The target is an ASCH domain-containing protein from Enterococcus: MEQQHPTIHTLKIETEFFKAVKERRKTFEIRKNDRNFQVGDILILEEYMNGMYLDDECEAEVIYITDYAQREGYVVLGIELH

The starting binder is a nanobody, numbered sequentially along its chain: QVQLQESGGGLVQAGGSLRLSCAASGSVVSLALTTWYRQAPGKQREWVATMFSSGNKRYASSVEGRFTLSRDNAKNTVYLQMNSLKPEDTAVYYCNLYENREHYWGQGTQVTVSS

Here is the predicted structure of the unmutated complex.
Amino acid sequence: MEQQHPTIHTLKIETEFFKAVKERRKTFEIRKNDRNFQVGDILILEEYMNGMYLDDECEAEVIYITDYAQREGYVVLGIELH
Amino acid sequence: QVQLQESGGGLVQAGGSLRLSCAASGSVVSLALTTWYRQAPGKQREWVATMFSSGNKRYASSVEGRFTLSRDNAKNTVYLQMNSLKPEDTAVYYCNLYENREHYWGQGTQVTVSS
């Protein structure tokens, strides 16, 4: 029996992309799938610039995943900002 | 440091209700990402429900419609209202708080649902 449950992933996101996500203009993340992302997983996107955390973050849910037309090992994560 | 204390567990008949509390104390800044898990004897720990810092909620399919999350920010407490309880809900229930890039866990509270 397979158990599905969300994994919480903490990811760094550069300031310009963080702003676009927070403004709900960027509804996706392109990431190397070294975390085995699954639909339903929770992303904590931590704002980061020049080697420093900026003490802001947002919470998103992975609602779609595809590797179509991506470089090997990369996925596009469709996200819903919470 | 943050400490979490679960409470509200106990013995209840099938079809009954319990309300679990997860109270945070210490240097709590906010009730950010809060998650309930449960673990029955001999089983792996299972995700139950998550409350996002926004107040949005997600539930495991096995409990959706029966369990409801809520919180009281003034008391730094998250609640899990458990209705229509089944023997399959018998487990130790744990809460987890993710805050300031750290996970904090409570000690757990036992829920036993008799048929």

Every structure and change in binding described here is predicted, and none is measured.

What does Leu33Pro do in the binder's CDR1? Computed binding drops sharply, so the starting nanobody remains the working design. Leu33 rests against target Ile8, whereas the proline variant cannot be placed reliably. Proline may both remove hydrophobic contact and distort the backbone.

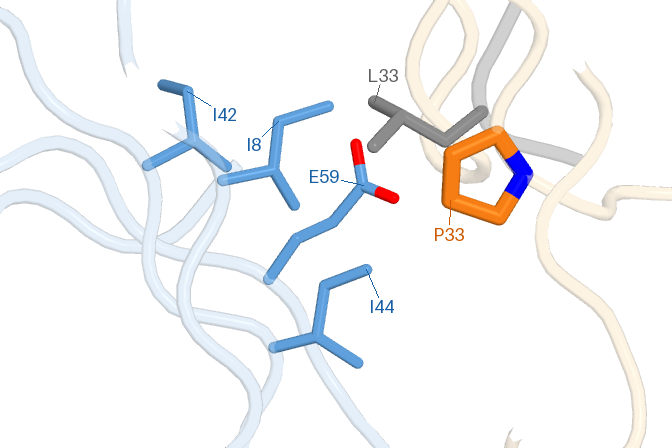
Leu33Pro is shown with the old side chain gray, the new one orange, and target Ile8, Ile42, Ile44 and Glu59 blue. In every panel, a dashed line is a polar contact in that particular model; the description keeps to bonds found in a majority of the models.

How does Ser53Asn + Ser54Asn + Asn56Gln fare in CDR2? Computed binding holds about level, and the mutations are set aside. Binder residue 53 keeps only its backbone hydrogen bond to target Glu59, and Asn54 meets target His82 as residue 56 leaves it. The nanobody shifts, and new contacts with target His5 and Pro6 may offset the losses.

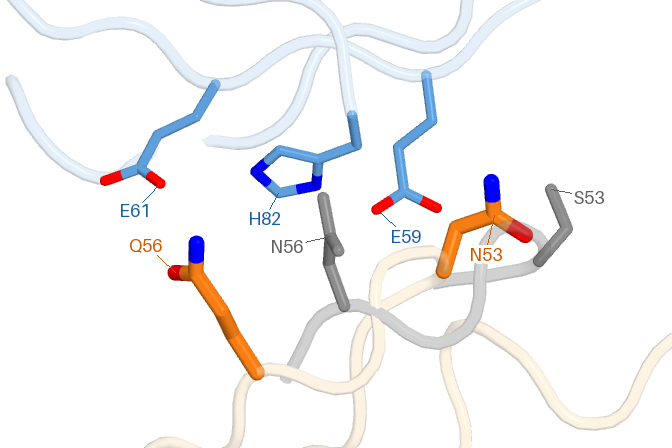
Ser53Asn and Asn56Gln appear with target Glu59, Glu61 and His82.

What about Phe52Trp + Ser53Thr + Glu99Val, across CDR2 and CDR3? Computed binding goes up, making this the working design. Trp52 keeps phenylalanine's contacts with target Ile42, Glu59 and His82, adding Ala60 and Glu61. Thr53 preserves both hydrogen bonds to Glu59, while binder residue 99 has no lasting contact in either form. This step alone cannot assign the credit.

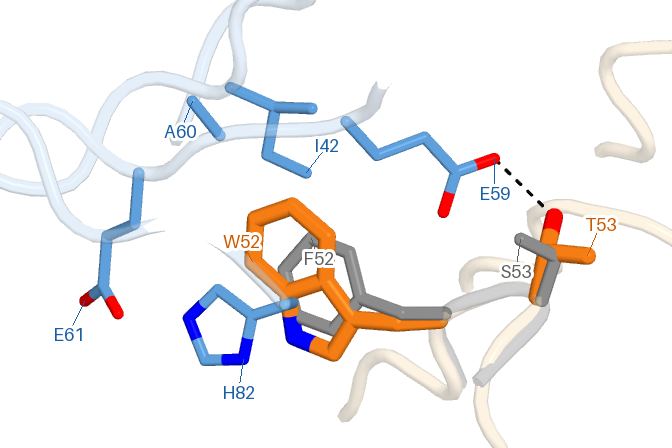
Phe52Trp and Ser53Thr appear with target Ile42, Glu59, Ala60, Glu61 and His82.

What follows from Leu33Val + Arg58Leu + Asn96Tyr, one mutation in each CDR? Computed binding falls steeply. Val33 gives up target Ile8 and Ile42, and Leu58 loses arginine's salt bridges to target Glu61 and Glu80. These losses may outweigh gains such as Tyr96 settling against Ile8.

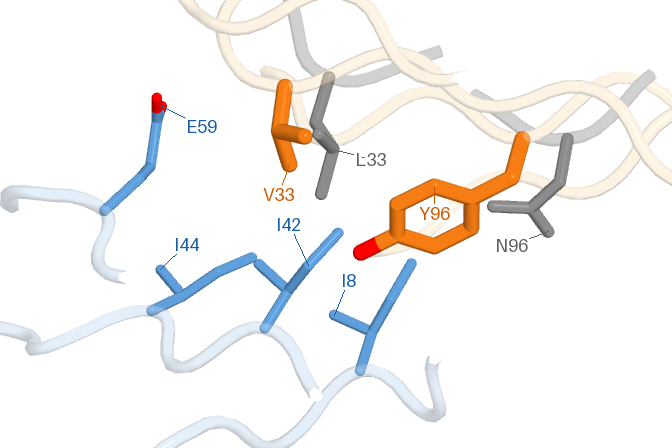
Leu33Val and Asn96Tyr are drawn with target Ile8, Ile42, Ile44 and Glu59.

What happens when Trp52Phe restores the original CDR2 ring? Computed binding rises, and the mutation is kept. Phe52 holds target Ile42, Glu59 and His82 without reaching Ala60 or Glu61, so fit seems to matter more than reach. The earlier gain now points to Ser53Thr, Glu99Val or both.

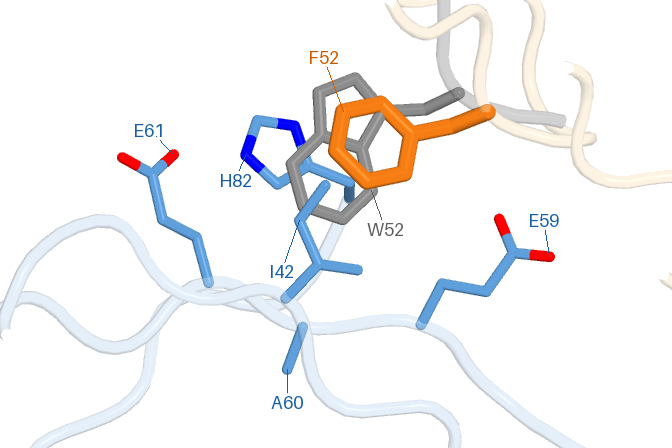
Trp52Phe appears with target Ile42, Glu59, Ala60, Glu61 and His82.

How does His103Tyr in CDR3 compare? It sends computed binding far down. His103 has no stable target contact in the working design, and the variant has no dependable placement, so the contacts do not explain the loss.

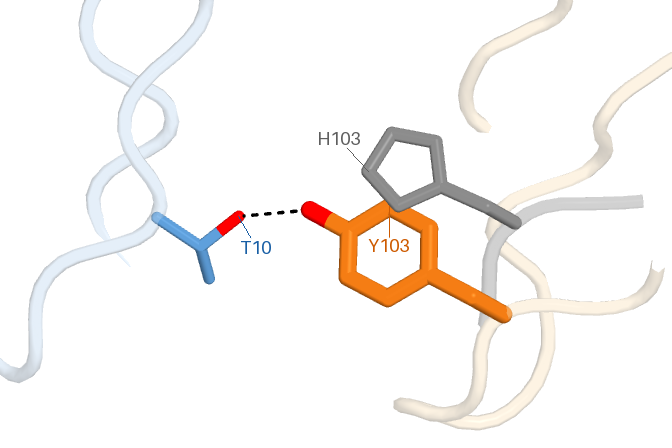
His103Tyr is shown with target Thr10.

What comes of Thr53Asp + Arg58Lys + Arg101Lys in CDR2 and CDR3? Computed binding plunges, leaving the complex uncertain. Beforehand, Thr53 hydrogen-bonds to target Glu59, Arg58 pairs with target Glu61, and Arg101 lies against target Glu46 and Tyr53. The lysines preserve charge while aspartate may be repelled by Glu59, though any of the three could be responsible.

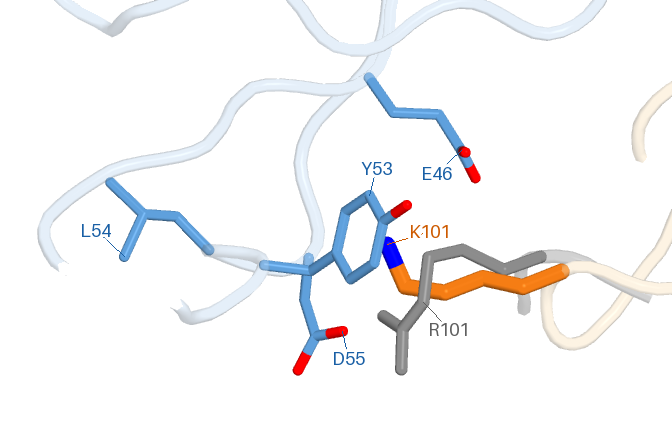
Arg101Lys appears with target Glu46, Tyr53, Leu54 and Asp55.

Where does Leu33Thr + Asn56Tyr + Tyr98Ile, spanning all three CDRs, lead? The result is much lower computed binding, with no trustworthy structure. The replaced Leu33 and Tyr98 both touch target Ile44, and Asn56 and Tyr98 hydrogen-bond to target His82 and Glu46, respectively. Losing hydrophobic cover, polar contacts or both could account for it.

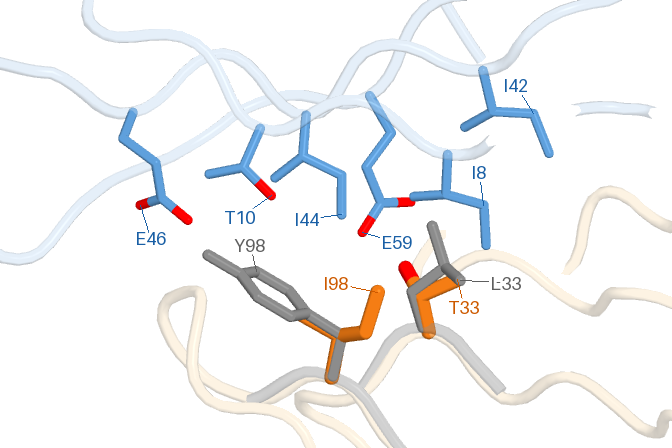
Leu33Thr and Tyr98Ile are overlaid on the earlier pose, with target Ile8, Ile44, Glu46 and Glu59.

What is the effect of Phe52Leu + Tyr98Leu + Arg101Thr in CDR2 and CDR3? Computed binding goes down heavily, and the variant's position is unresolved. The step removes the rings covering target Ile42 and Ile44 and shortens the side chain beside target Tyr53. The smaller replacements may leave these surfaces poorly covered.

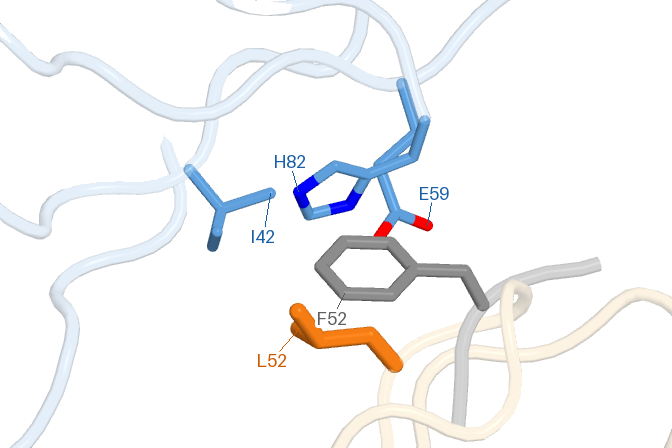
Phe52Leu is drawn with target Ile42, Glu59 and His82.

And Thr53Val + Asn56Leu + Arg101Asn, in the same loops? A large fall in computed binding follows, with no reliable arrangement to inspect. Valine lacks threonine's hydroxyl for target Glu59, leucine lacks asparagine's amide for target His82, and Asn101 has less reach toward target Glu46 and Tyr53. Each could contribute.

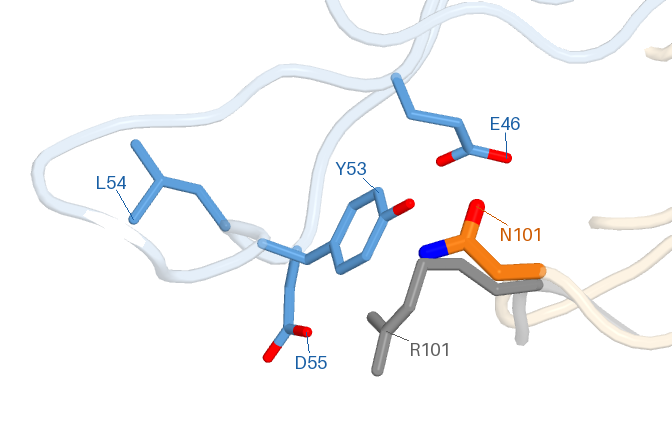
Arg101Asn is overlaid on the earlier pose, with target Glu46, Tyr53, Leu54 and Asp55.

How does Leu33Met fare in CDR1? Computed binding goes up, and Met33 joins the working design. Leucine at this stage touches target Ile44 and Glu59, while methionine also reaches Ile8 and Ile42. Its longer, flexible side chain seems to suit this hydrophobic patch on the target's strands.

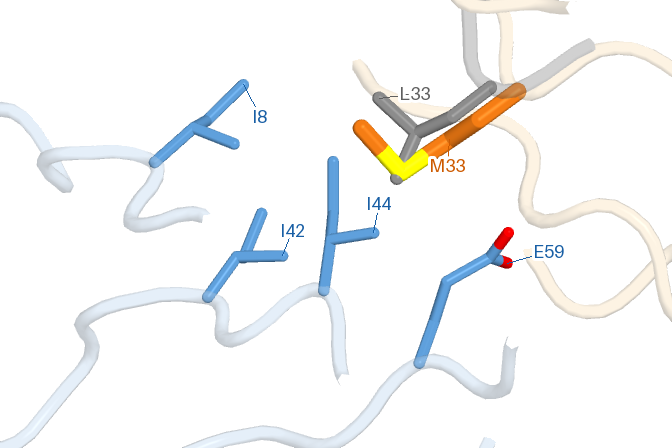
Leu33Met appears with target Ile8, Ile42, Ile44 and Glu59.

What does Phe52Asp + Thr53Val + Tyr98Asp do in CDR2 and CDR3? It lowers computed binding greatly, and no convincing complex emerges. The rings on target Ile42 and Ile44 give way to negative charges, probably unwelcome near target Glu59 and Glu46. The hydroxyl of binder Thr53 disappears too.

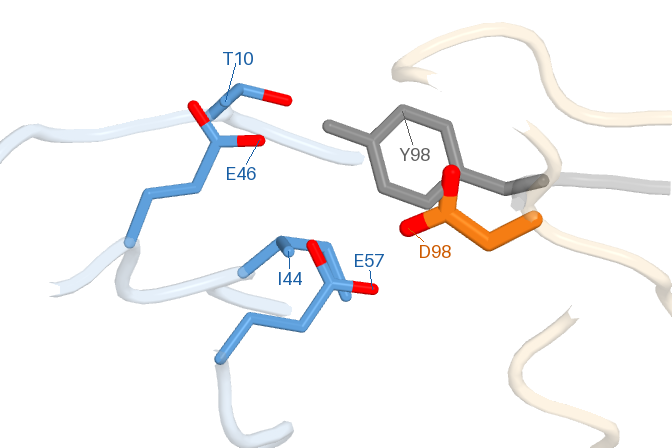
Tyr98Asp is shown with target Thr10, Ile44, Glu46 and Glu57.

How about Thr53Ile + Asn56Asp + Tyr98Leu, also in CDR2 and CDR3? Computed binding ends up far lower, with the docking unclear. Ile53 and Leu98 cannot supply the side-chain hydrogen bonds to target Glu59 and Glu46. Asp56, replacing a contact with target His82, may also bring unfavorable charge to an acidic surface.

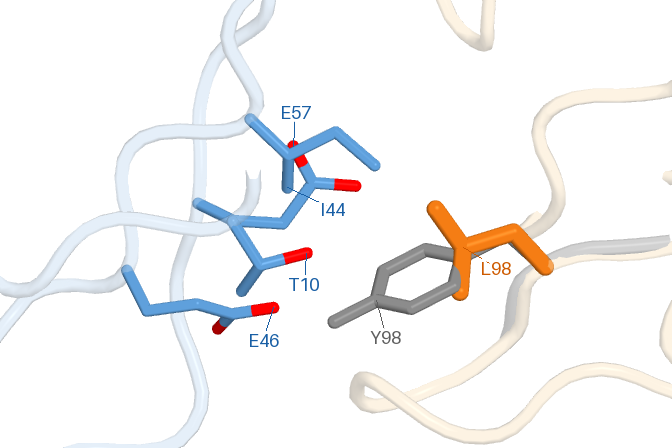
Tyr98Leu is overlaid on the earlier pose, with target Thr10, Ile44, Glu46 and Glu57.

What results from Arg58Met + Val99Tyr + His103Phe in those two loops? Computed binding climbs, and all three mutations are carried forward. Met58 lies against target Ile42 and Glu61, giving up arginine's salt bridge to Glu61 and hydrogen bond to the target Gly40 backbone. Phe103 gains target Ile8, Thr10 and Ile44, while Tyr99 finds no steady partner. Added hydrophobic contact is a plausible cause, but no mutation is tested alone.

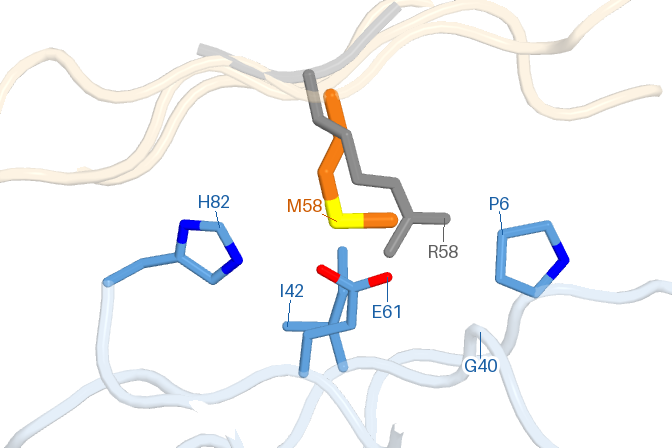
Arg58Met appears with target Pro6, Gly40, Ile42, Glu61 and His82.

What does Met58Phe change in CDR2? Computed binding drops a long way. Methionine fits against target Ile42 and Glu61, but the phenylalanine variant cannot be positioned with confidence. A rigid ring may be too bulky here.

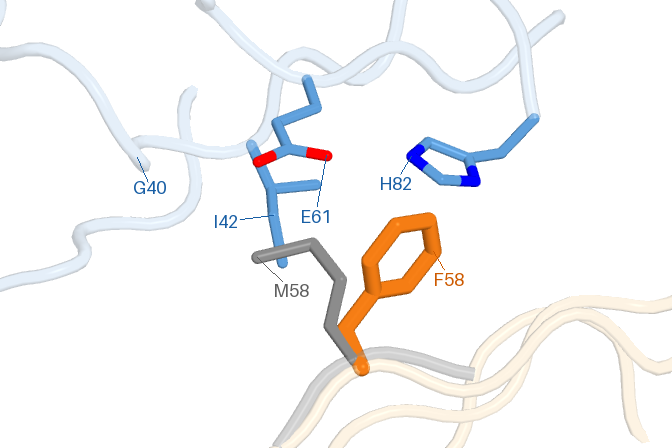
Met58Phe is overlaid on the earlier pose, with target Gly40, Ile42, Glu61 and His82.

How does Tyr98Ile in CDR3 behave on its own? The loss of computed binding is large, and the complex becomes uncertain. Tyr98 contacts target Ile44 and Glu57 and hydrogen-bonds to Glu46. Isoleucine has neither ring nor hydroxyl, suggesting that hydrophobicity alone is insufficient.

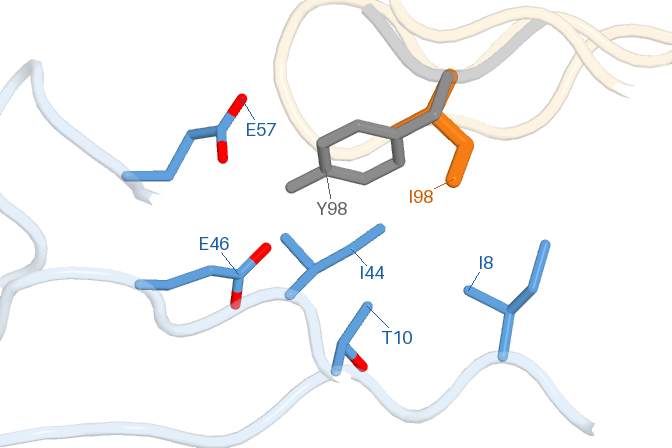
Tyr98Ile is overlaid on the earlier pose, with target Ile44, Glu46 and Glu57.

What happens when Met33Leu returns leucine to CDR1? Computed binding is essentially unchanged, and the working design keeps methionine. Leu33 retains target Ile44 and Glu59 but loses Ile8 and Ile42. New contacts elsewhere, including a salt bridge from binder Arg101 to target Asp55, may compensate.

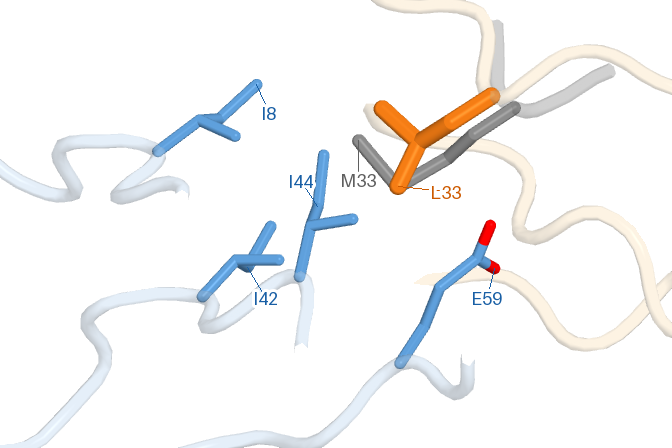
Met33Leu is drawn with target Ile8, Ile42, Ile44 and Glu59.

The best design carries Leu33Met + Ser53Thr + Arg58Met + Glu99Tyr + His103Phe, with a confidently modelled interface and computed binding far above the start: QVQLQESGGGLVQAGGSLRLSCAASGSVVSLAMTTWYRQAPGKQREWVATMFTSGNKMYASSVEGRFTLSRDNAKNTVYLQMNSLKPEDTAVYYCNLYYNREFYWGQGTQVTVSS

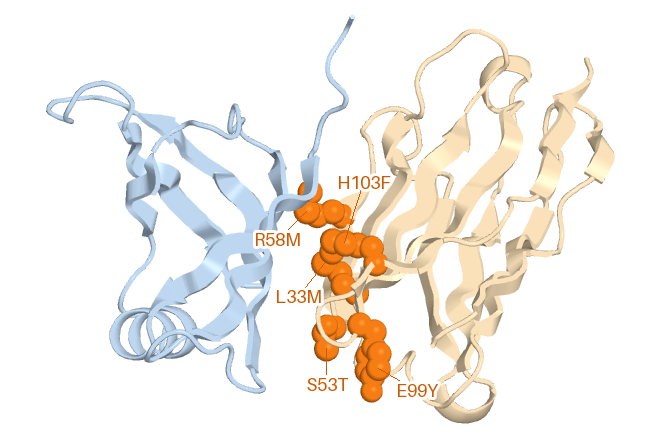
The whole final complex shows the target in pale blue, the binder in pale orange and the changed side chains as orange spheres.

The predictions favor a binder that covers the target's Ile8, Ile42 and Ile44 while hydrogen-bonding to the neighboring glutamates. On the binder, that means phenylalanine rather than tryptophan at 52, tyrosine at 98 to reach target Glu46, and a small hydroxyl-bearing residue such as threonine at 53 for target Glu59. Methionine suits position 33, although leucine does about as well in the final setting. Met58 and Phe103 extend the hydrophobic cover, with support only from a combined step, while Asn56 meets target His82 and Arg101 meets target Glu46 and Tyr53.

The predictions disfavor proline at 33, phenylalanine at 58, isoleucine at 98 and tyrosine at 103, each tested alone. They also argue against combinations that strip the rings from binder positions 52 and 98, remove the hydroxyl at 53 in favor of a purely hydrophobic side chain, or bring aspartate to this acidic face.